# Reading the Interface of a Designed Minibinder, Substitution by Substitution

The target is a Halobacterial output domain-containing protein from Halobaculum.

Target sequence: MNPDPAESVSVSYDPETGEYTGAFDPDVLDASIAVVEATAAIRREEPDRHAPLFEVIDPDALDRICDRSGDDDVHVEFSYLDHRVLVRSGGEISIAPIPSE

Starting design, a 63-residue minibinder: NPPPYDYEAPYYKNKPRLDLIVDIFGHEVRATLSKKAMKDATFYEDDGERYVEFNGVIFKILN

A model of the two together, with the target as the first chain:
Amino acid sequence: MNPDPAESVSVSYDPETGEYTGAFDPDVLDASIAVVEATAAIRREEPDRHAPLFEVIDPDALDRICDRSGDDDVHVEFSYLDHRVLVRSGGEISIAPIPSE
Amino acid sequence: NPPPYDYEAPYYKNKPRLDLIVDIFGHEVRATLSKKAMKDATFYEDDGERYVEFNGVIFKILN
Repeated sequence: MNPDPAESVSVSYDPETGEYTGAFDPDVLDASIAVVEATAAIRREEPDRHAPLFEVIDPDALDRICDRSGDDDVHVEFSYLDHRVLVRSGGEISIAPIPSE
Repeated sequence: NPPPYDYEAPYYKNKPRLDLIVDIFGHEVRATLSKKAMKDATFYEDDGERYVEFNGVIFKILN
């Protein structure tokens, strides 16, 4: 079975806050891939926001930090596509826009 | 040779979570570790720089 990563990440969007919430199974999908999929809508709707993930965080390091950690043992936070991305080791991703002046 | 000892451990060990600013291969990242994760981490100093190793990844500590 080769599941499509887009089918392995559940993404919710709140138009009131502009926030995305992603969920993935860490036993099935690497955290870096889940982040790419959870941020896909931003890349589609924001033409100037197309930087690859590796320009802001080492994907292998992100995967290893989150791997085999307990559900809430590790949080990793970084800026990507003008959003604050928070990854929890249990498979939760929070994506919030960084306010512009 | 034994590994370098954790000379900064007293500042970390009584916190409910540890917030670090780390450099991962040239990328600045904020990482937060639970108390349980801190027990699995190795903190050390090498050549005047502070590091943490967790899950096979070594992070240079910036704060």

Every structure and every outcome below is computed, not measured.

## Helix 1 and strand 3, beside the target's D73

What happens when the alanine at position 37, in the binder's helix 1, becomes histidine, A37H? The substitution is predicted to be damaging. In the starting design, A37 rests against the target's D73, a loop residue. The model gives no reliable placement for H37, so the new contacts cannot be compared with the old. Histidine is much larger than alanine, and crowding beside D73 is a possible reason. The starting design remains the working design.

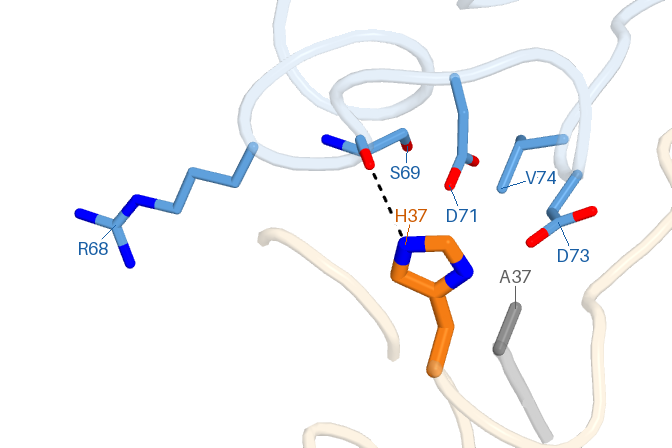
Close-up of A37H, with the old side chain in gray, the new one in orange and the target's R68, S69, D71, D73 and V74 in blue. Here and below, any dashes link polar atoms that lie close in one sampled model; the discussion ignores those that don't recur across predictions.

What if three positions change at once, F25L + L33H + S34T? Together they are predicted to be strongly damaging, and none is kept. F25, in a loop of the binder, lies against the target's D58. L33 and S34 sit on strand 3, where L33 makes slight contact with D73. S34 does more there: its backbone pairs with the backbone of D73, and its side chain also hydrogen-bonds to that residue. Again the model offers no trustworthy new placement, so the contacts do not explain the drop. Nor can this trial say which substitution is responsible.

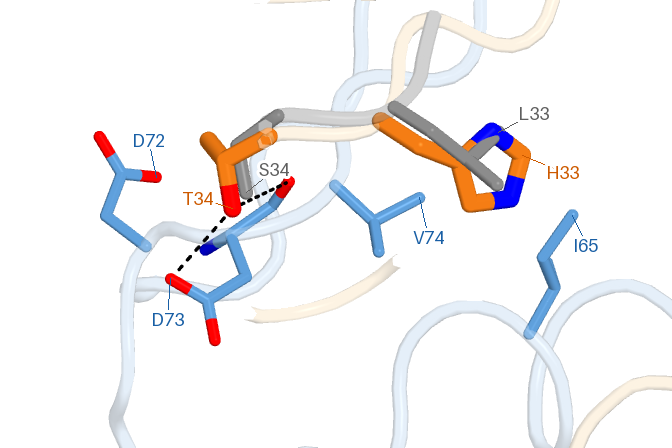
Close-up of S34T and L33H, with the target's I65, D72, D73 and V74.

## The edge of strand 3

Can lysine stand in for arginine at position 30, R30K? It is predicted to be tolerated, with no clear change, and the working design stays as it was. R30 is on strand 3, where its backbone pairs with that of the target's E77 and its side chain lies along the same residue. K30 keeps the backbone pairing but loses the side-chain contact. Elsewhere, the binder's R17 comes to rest against the target's D72. The surviving backbone pairing may be why so little changes.

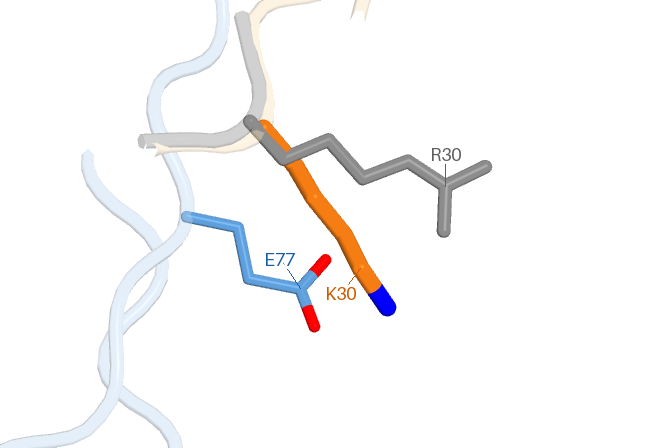
Close-up of R30K, with the target's E77.

One residue along the strand, what does a larger nonpolar side chain do at position 31, A31V? This substitution is predicted to be advantageous, and it is carried forward into the working design. A31 makes only slight contact with the target's H75, while V31 reaches I65, V74 and H75, though still lightly. The likely reason is that valine offers more nonpolar surface to I65 and V74.

Other contacts shift too. K36 forms a salt bridge with the target's D71, D40 forms one with R68, and the side chain of S34 now hydrogen-bonds to the backbone of D73. In exchange, R17 loses its hydrogen bond and salt bridge to D72, and T32 no longer rests against H75.

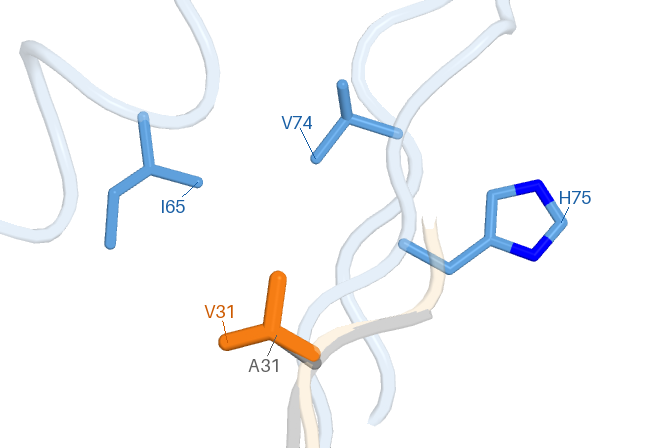
Close-up of A31V, with the target's I65, V74 and H75.

## From strand 2 to strand 5

How does the working design take I24N + F25L + A37L? The set is predicted to be damaging and is not kept. On strand 2, I24 lightly touches the target's D58 and I65; N24 instead lies against I57 and hydrogen-bonds to the backbone of D58. L25 contacts I57 as well as D58, and L37 contacts R68 as well as D73.

So all three positions gain contacts, yet the prediction worsens. Two contacts disappear elsewhere, H27 with E55 and F54 with V74, but the contacts as a whole do not settle the matter. One possibility is that polar asparagine is a poor substitute for isoleucine near I65. The trial cannot divide the blame.

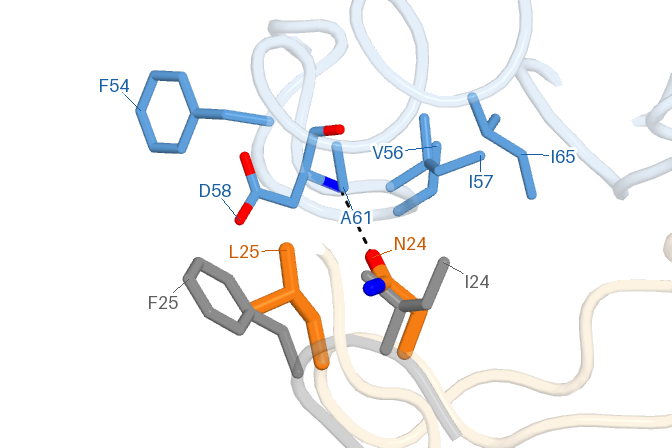
Close-up of I24N and F25L, with the target's F54, V56, I57, D58, A61 and I65.

What about I24E + F54Y + N55L? This combination is also predicted to be damaging, and the working design is unchanged. E24 places a negative charge close to the target's negatively charged D58. On strand 5, F54 lies against I65, R68 and V74; Y54 keeps I65 and V74 but loses R68. In the loop that follows, the side chain of N55 hydrogen-bonds to the backbones of R64 and D67 and to R68. L55 keeps only a nonpolar contact with R68.

The salt bridges from K36 to D71 and from D40 to R68 vanish as well. Leucine cannot replace asparagine's hydrogen bonds, which probably contributes, but the three substitutions were never separated.

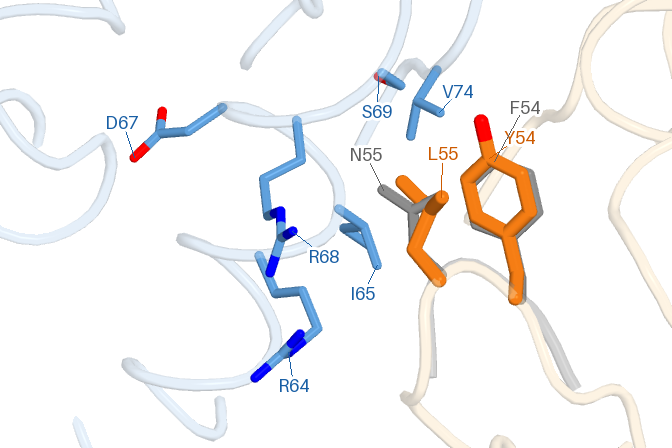
Close-up of N55L and F54Y, with the target's R64, I65, D67, R68, S69 and V74.

## Strands 2 and 4, and the loop at position 25

Does it matter if the arginine at position 17 becomes serine, R17S? The substitution is predicted to be tolerated, with essentially no effect, and it is not carried forward. R17 is on strand 2. It held D72 in the starting design, but in the working design it has no lasting contact with the target, and neither does S17. With nothing at the interface to lose, a flat result is unsurprising.

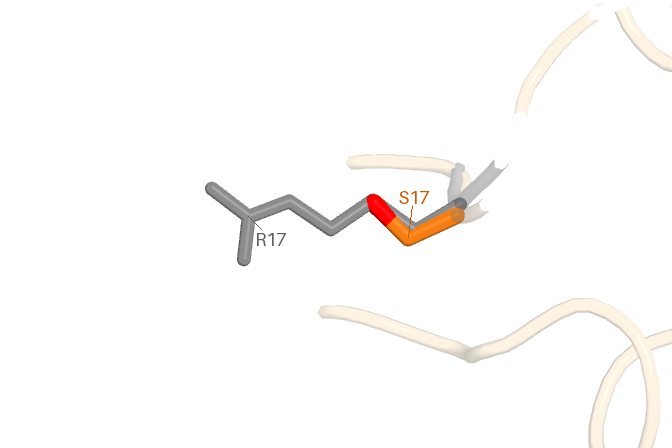
Close-up of R17S, where no target residue is close enough to be drawn.

And a threonine exchanged for isoleucine on strand 4, T42I? This too is predicted to be tolerated, and the working design stands. Neither T42 nor I42 has a lasting contact with the target. The change from a polar to a nonpolar side chain therefore takes place away from the interface.

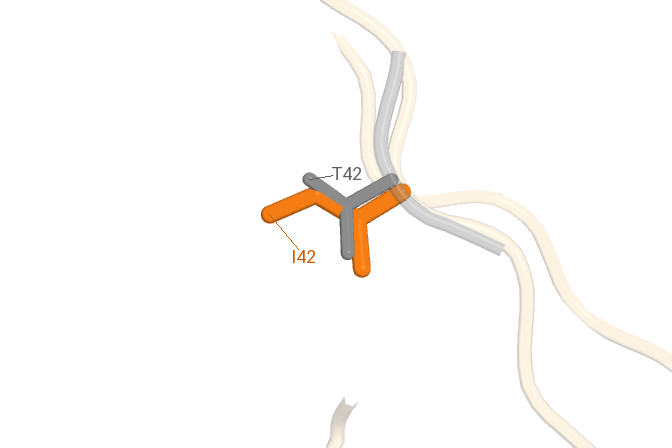
Close-up of T42I, where no target residue is close enough to be drawn.

What does F25L do on its own? By itself it is predicted to be tolerated, and phenylalanine stays in the working design. Both F25 and L25 lie against the target's D58, so an aromatic ring does not seem to be required here. This result also bears on the two earlier combinations containing F25L: their losses more likely come from the other substitutions, or from the way the changes act together.

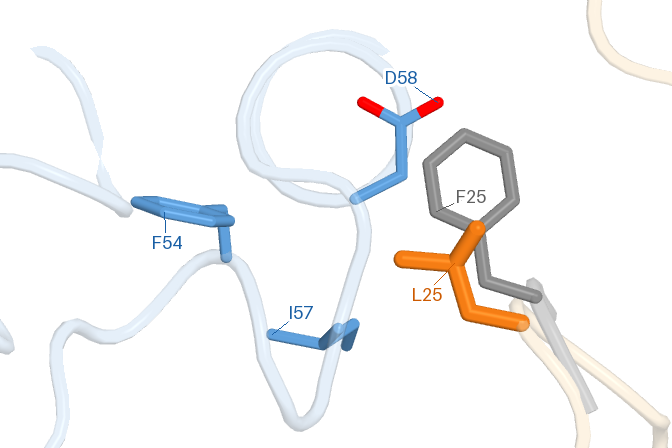
Close-up of F25L, with the target's F54, I57 and D58.

## Strand 3 and helix 1, revisited

If valine at position 31 is replaced by the longer leucine, V31L, what follows? The substitution is predicted to be tolerated, neither gaining nor losing noticeably, and valine is kept. L31 lightly touches I65, V74 and H75, just as V31 does, and adds V76. Nearby, V57 gains contact with I65, while N55 loses its hydrogen bond to the backbone of D67. Both side chains are nonpolar, which probably matters more here than the extra length.

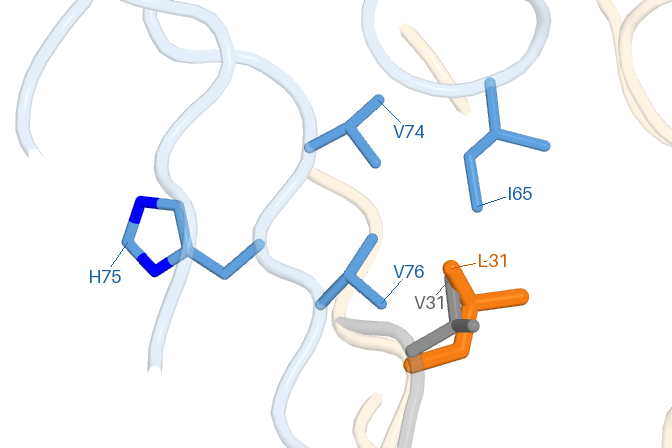
Close-up of V31L, with the target's I65, V74, H75 and V76.

Does position 30 need a positive charge at all, as R30M asks? Methionine is predicted to be tolerated, and arginine remains in the working design. R30 now has a salt bridge with the target's E77 in addition to the backbone pairing. M30 gives up the salt bridge and keeps the pairing. Together with R30K, this suggests that the backbone contributes more at this position than the side chain does.

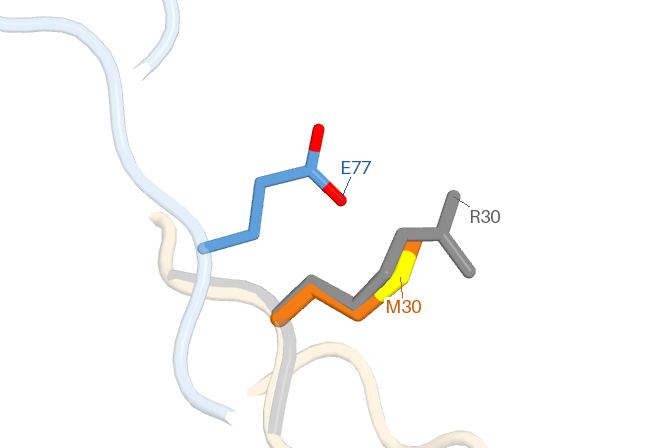
Close-up of R30M, with the target's E77.

What if the charged aspartate at position 40 becomes methionine, D40M? The outcome is predicted to be tolerated, and the substitution is not kept. From helix 1, D40 forms a salt bridge with the target's R68, while M40 only grazes that residue. F54 also loses R68, and N55 loses its hydrogen bond to the backbone of D67. On the other side of the ledger, K36 gains a salt bridge with D73, and V57 gains contact with I65. These gains may offset the losses.

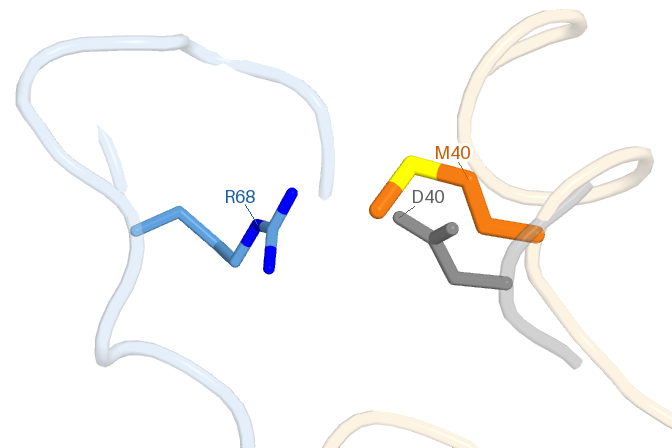
Close-up of D40M, with the target's R68.

How does proline fare at position 37, A37P? It is predicted to be damaging, and alanine stays. P37 touches V74 as well as D73, so the contact at the site itself grows, but the neighboring K36 loses its salt bridge with D71. Proline, like histidine and leucine, is bulkier than alanine, and all three appear in trials with a worse prediction. Too much bulk beside D73 would fit that pattern.

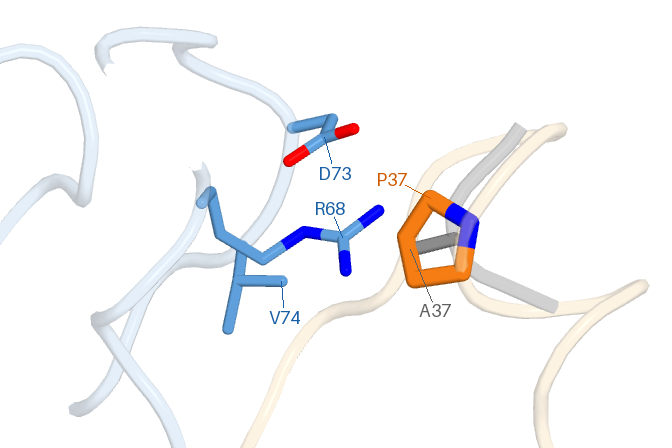
Close-up of A37P, with the target's R68, D73 and V74.

## Strand 1 and the loops near D58

What comes of P16D + F25K + V52I? The set is predicted to be advantageous, and all three substitutions enter the working design. Positions 16, in a loop, and 52, on strand 5, have no lasting contact with the target before or after. K25 still lies against D58 and now forms a salt bridge with it. I24 gains contact with A61 as V57 loses it.

Opposite charges attract, so F25K offers the most visible explanation. Because the three were never tried apart, the credit stays shared.

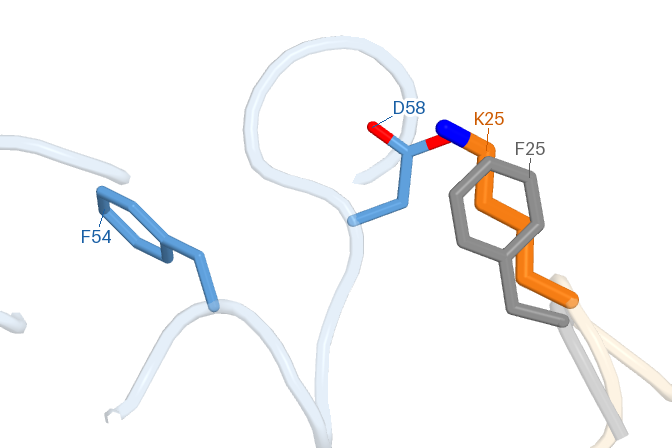
Close-up of F25K, with the target's F54 and D58.

Does the hydroxyl of the tyrosine at position 7 matter, Y7F? Its removal is predicted to be tolerated, and tyrosine is retained. In the working design, Y7, on strand 1, has no lasting contact with the target, and F7 has none either. The hydroxyl has no visible role at this interface as it stands.

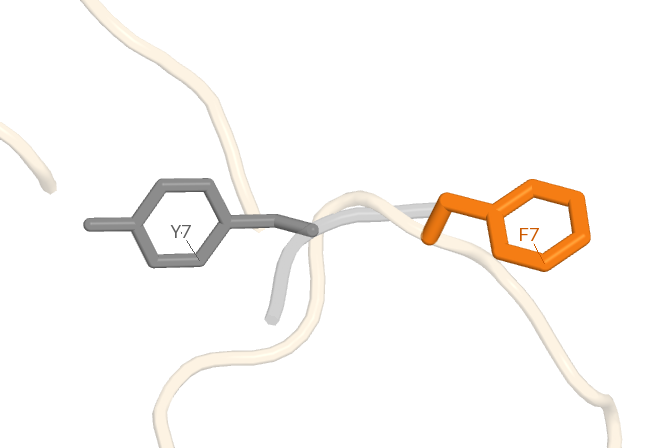
Close-up of Y7F, where no target residue is close enough to be drawn.

On the same strand, what does replacing proline with serine do, P10S? The substitution is predicted to be advantageous, and it joins the working design. Neither P10 nor S10 has a lasting contact with the target, so any benefit must be indirect. The contacts around D58 are rearranged: Y7 now hydrogen-bonds to D58 and lies against both D58 and A61. K25 loses its contact and salt bridge with D58, and I24 loses A61. The contacts do not show how position 10 brings this about. They do show that Y7F was tested before Y7 had a role, so its result may not hold here.

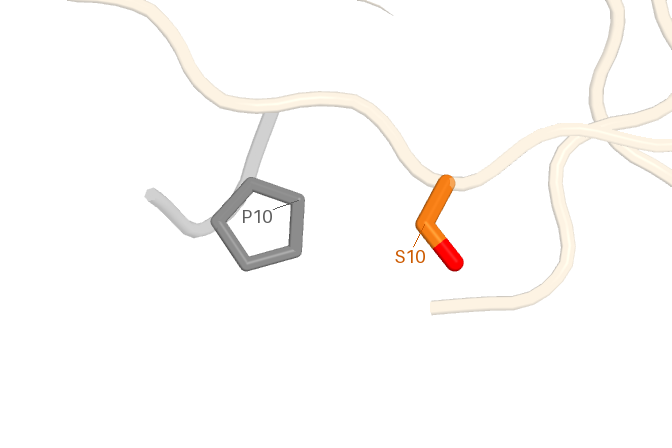
Close-up of P10S, with the old binder laid onto the new pose and no target residue close enough to be drawn.

## The finished interface

The best design overall carries A31V, P16D, F25K, V52I and P10S, and is predicted to be far better than the starting design.

Final design: NPPPYDYEASYYKNKDRLDLIVDIKGHEVRVTLSKKAMKDATFYEDDGERYIEFNGVIFKILN

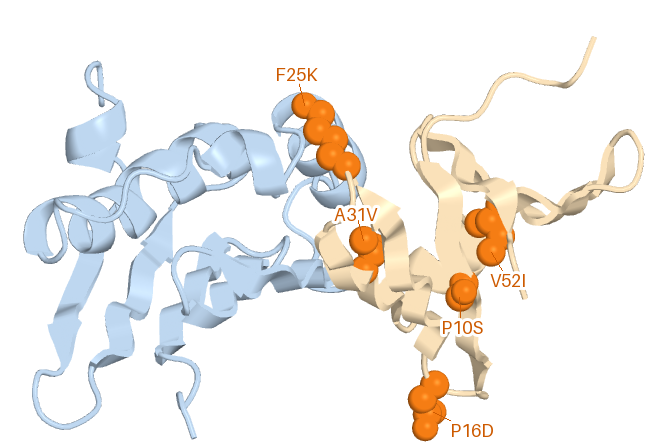
The whole final complex, with the target in pale blue, the binder in pale orange and the side chains that differ from the start as orange spheres.

## What this target wants from a binder

The predictions favor a binder strand laid along the target's strand and the loop before it. In the final design, the backbones of R30, T32 and S34 pair with E77, H75 and D73. Where that pairing holds, the side chain can vary: arginine, lysine and methionine all serve at position 30.

Between the pairing residues, nonpolar side chains suit the surface formed by I65 and V74. Valine at 31 improves on alanine, and leucine does about as well. L33 lies against V74 in the final design. Histidine there, and threonine at 34, were tried only together in a strongly damaging set, so caution is reasonable but neither is proven harmful.

Next to D73, position 37 favors a small alanine. Histidine and proline are each predicted to be damaging alone, and leucine appears only in a damaging combination.

The target's acidic residues favor basic or hydrogen-bonding partners. K36 pairs with D71, and Y7 meets D58. Lysine at 25 arrived in a favorable set, but its salt bridge is absent from the final design. An added acid near D58 is best avoided, although I24E was tested only in company. D40 pairs with R68, yet methionine is tolerated there, so that salt bridge is useful at most.

At the far end, F54 covers I65, R68 and V74, while N55 hydrogen-bonds to the backbones of R64 and D67. An aromatic residue followed by a polar one looks like the safer choice, though the two were changed only together.

Finally, positions without contact are not all alike. Serine at 17 and isoleucine at 42 change little, whereas serine at 10 comes with a better prediction and a new role for Y7. A residue's importance depends on the design around it, so earlier results deserve a second look whenever the interface shifts.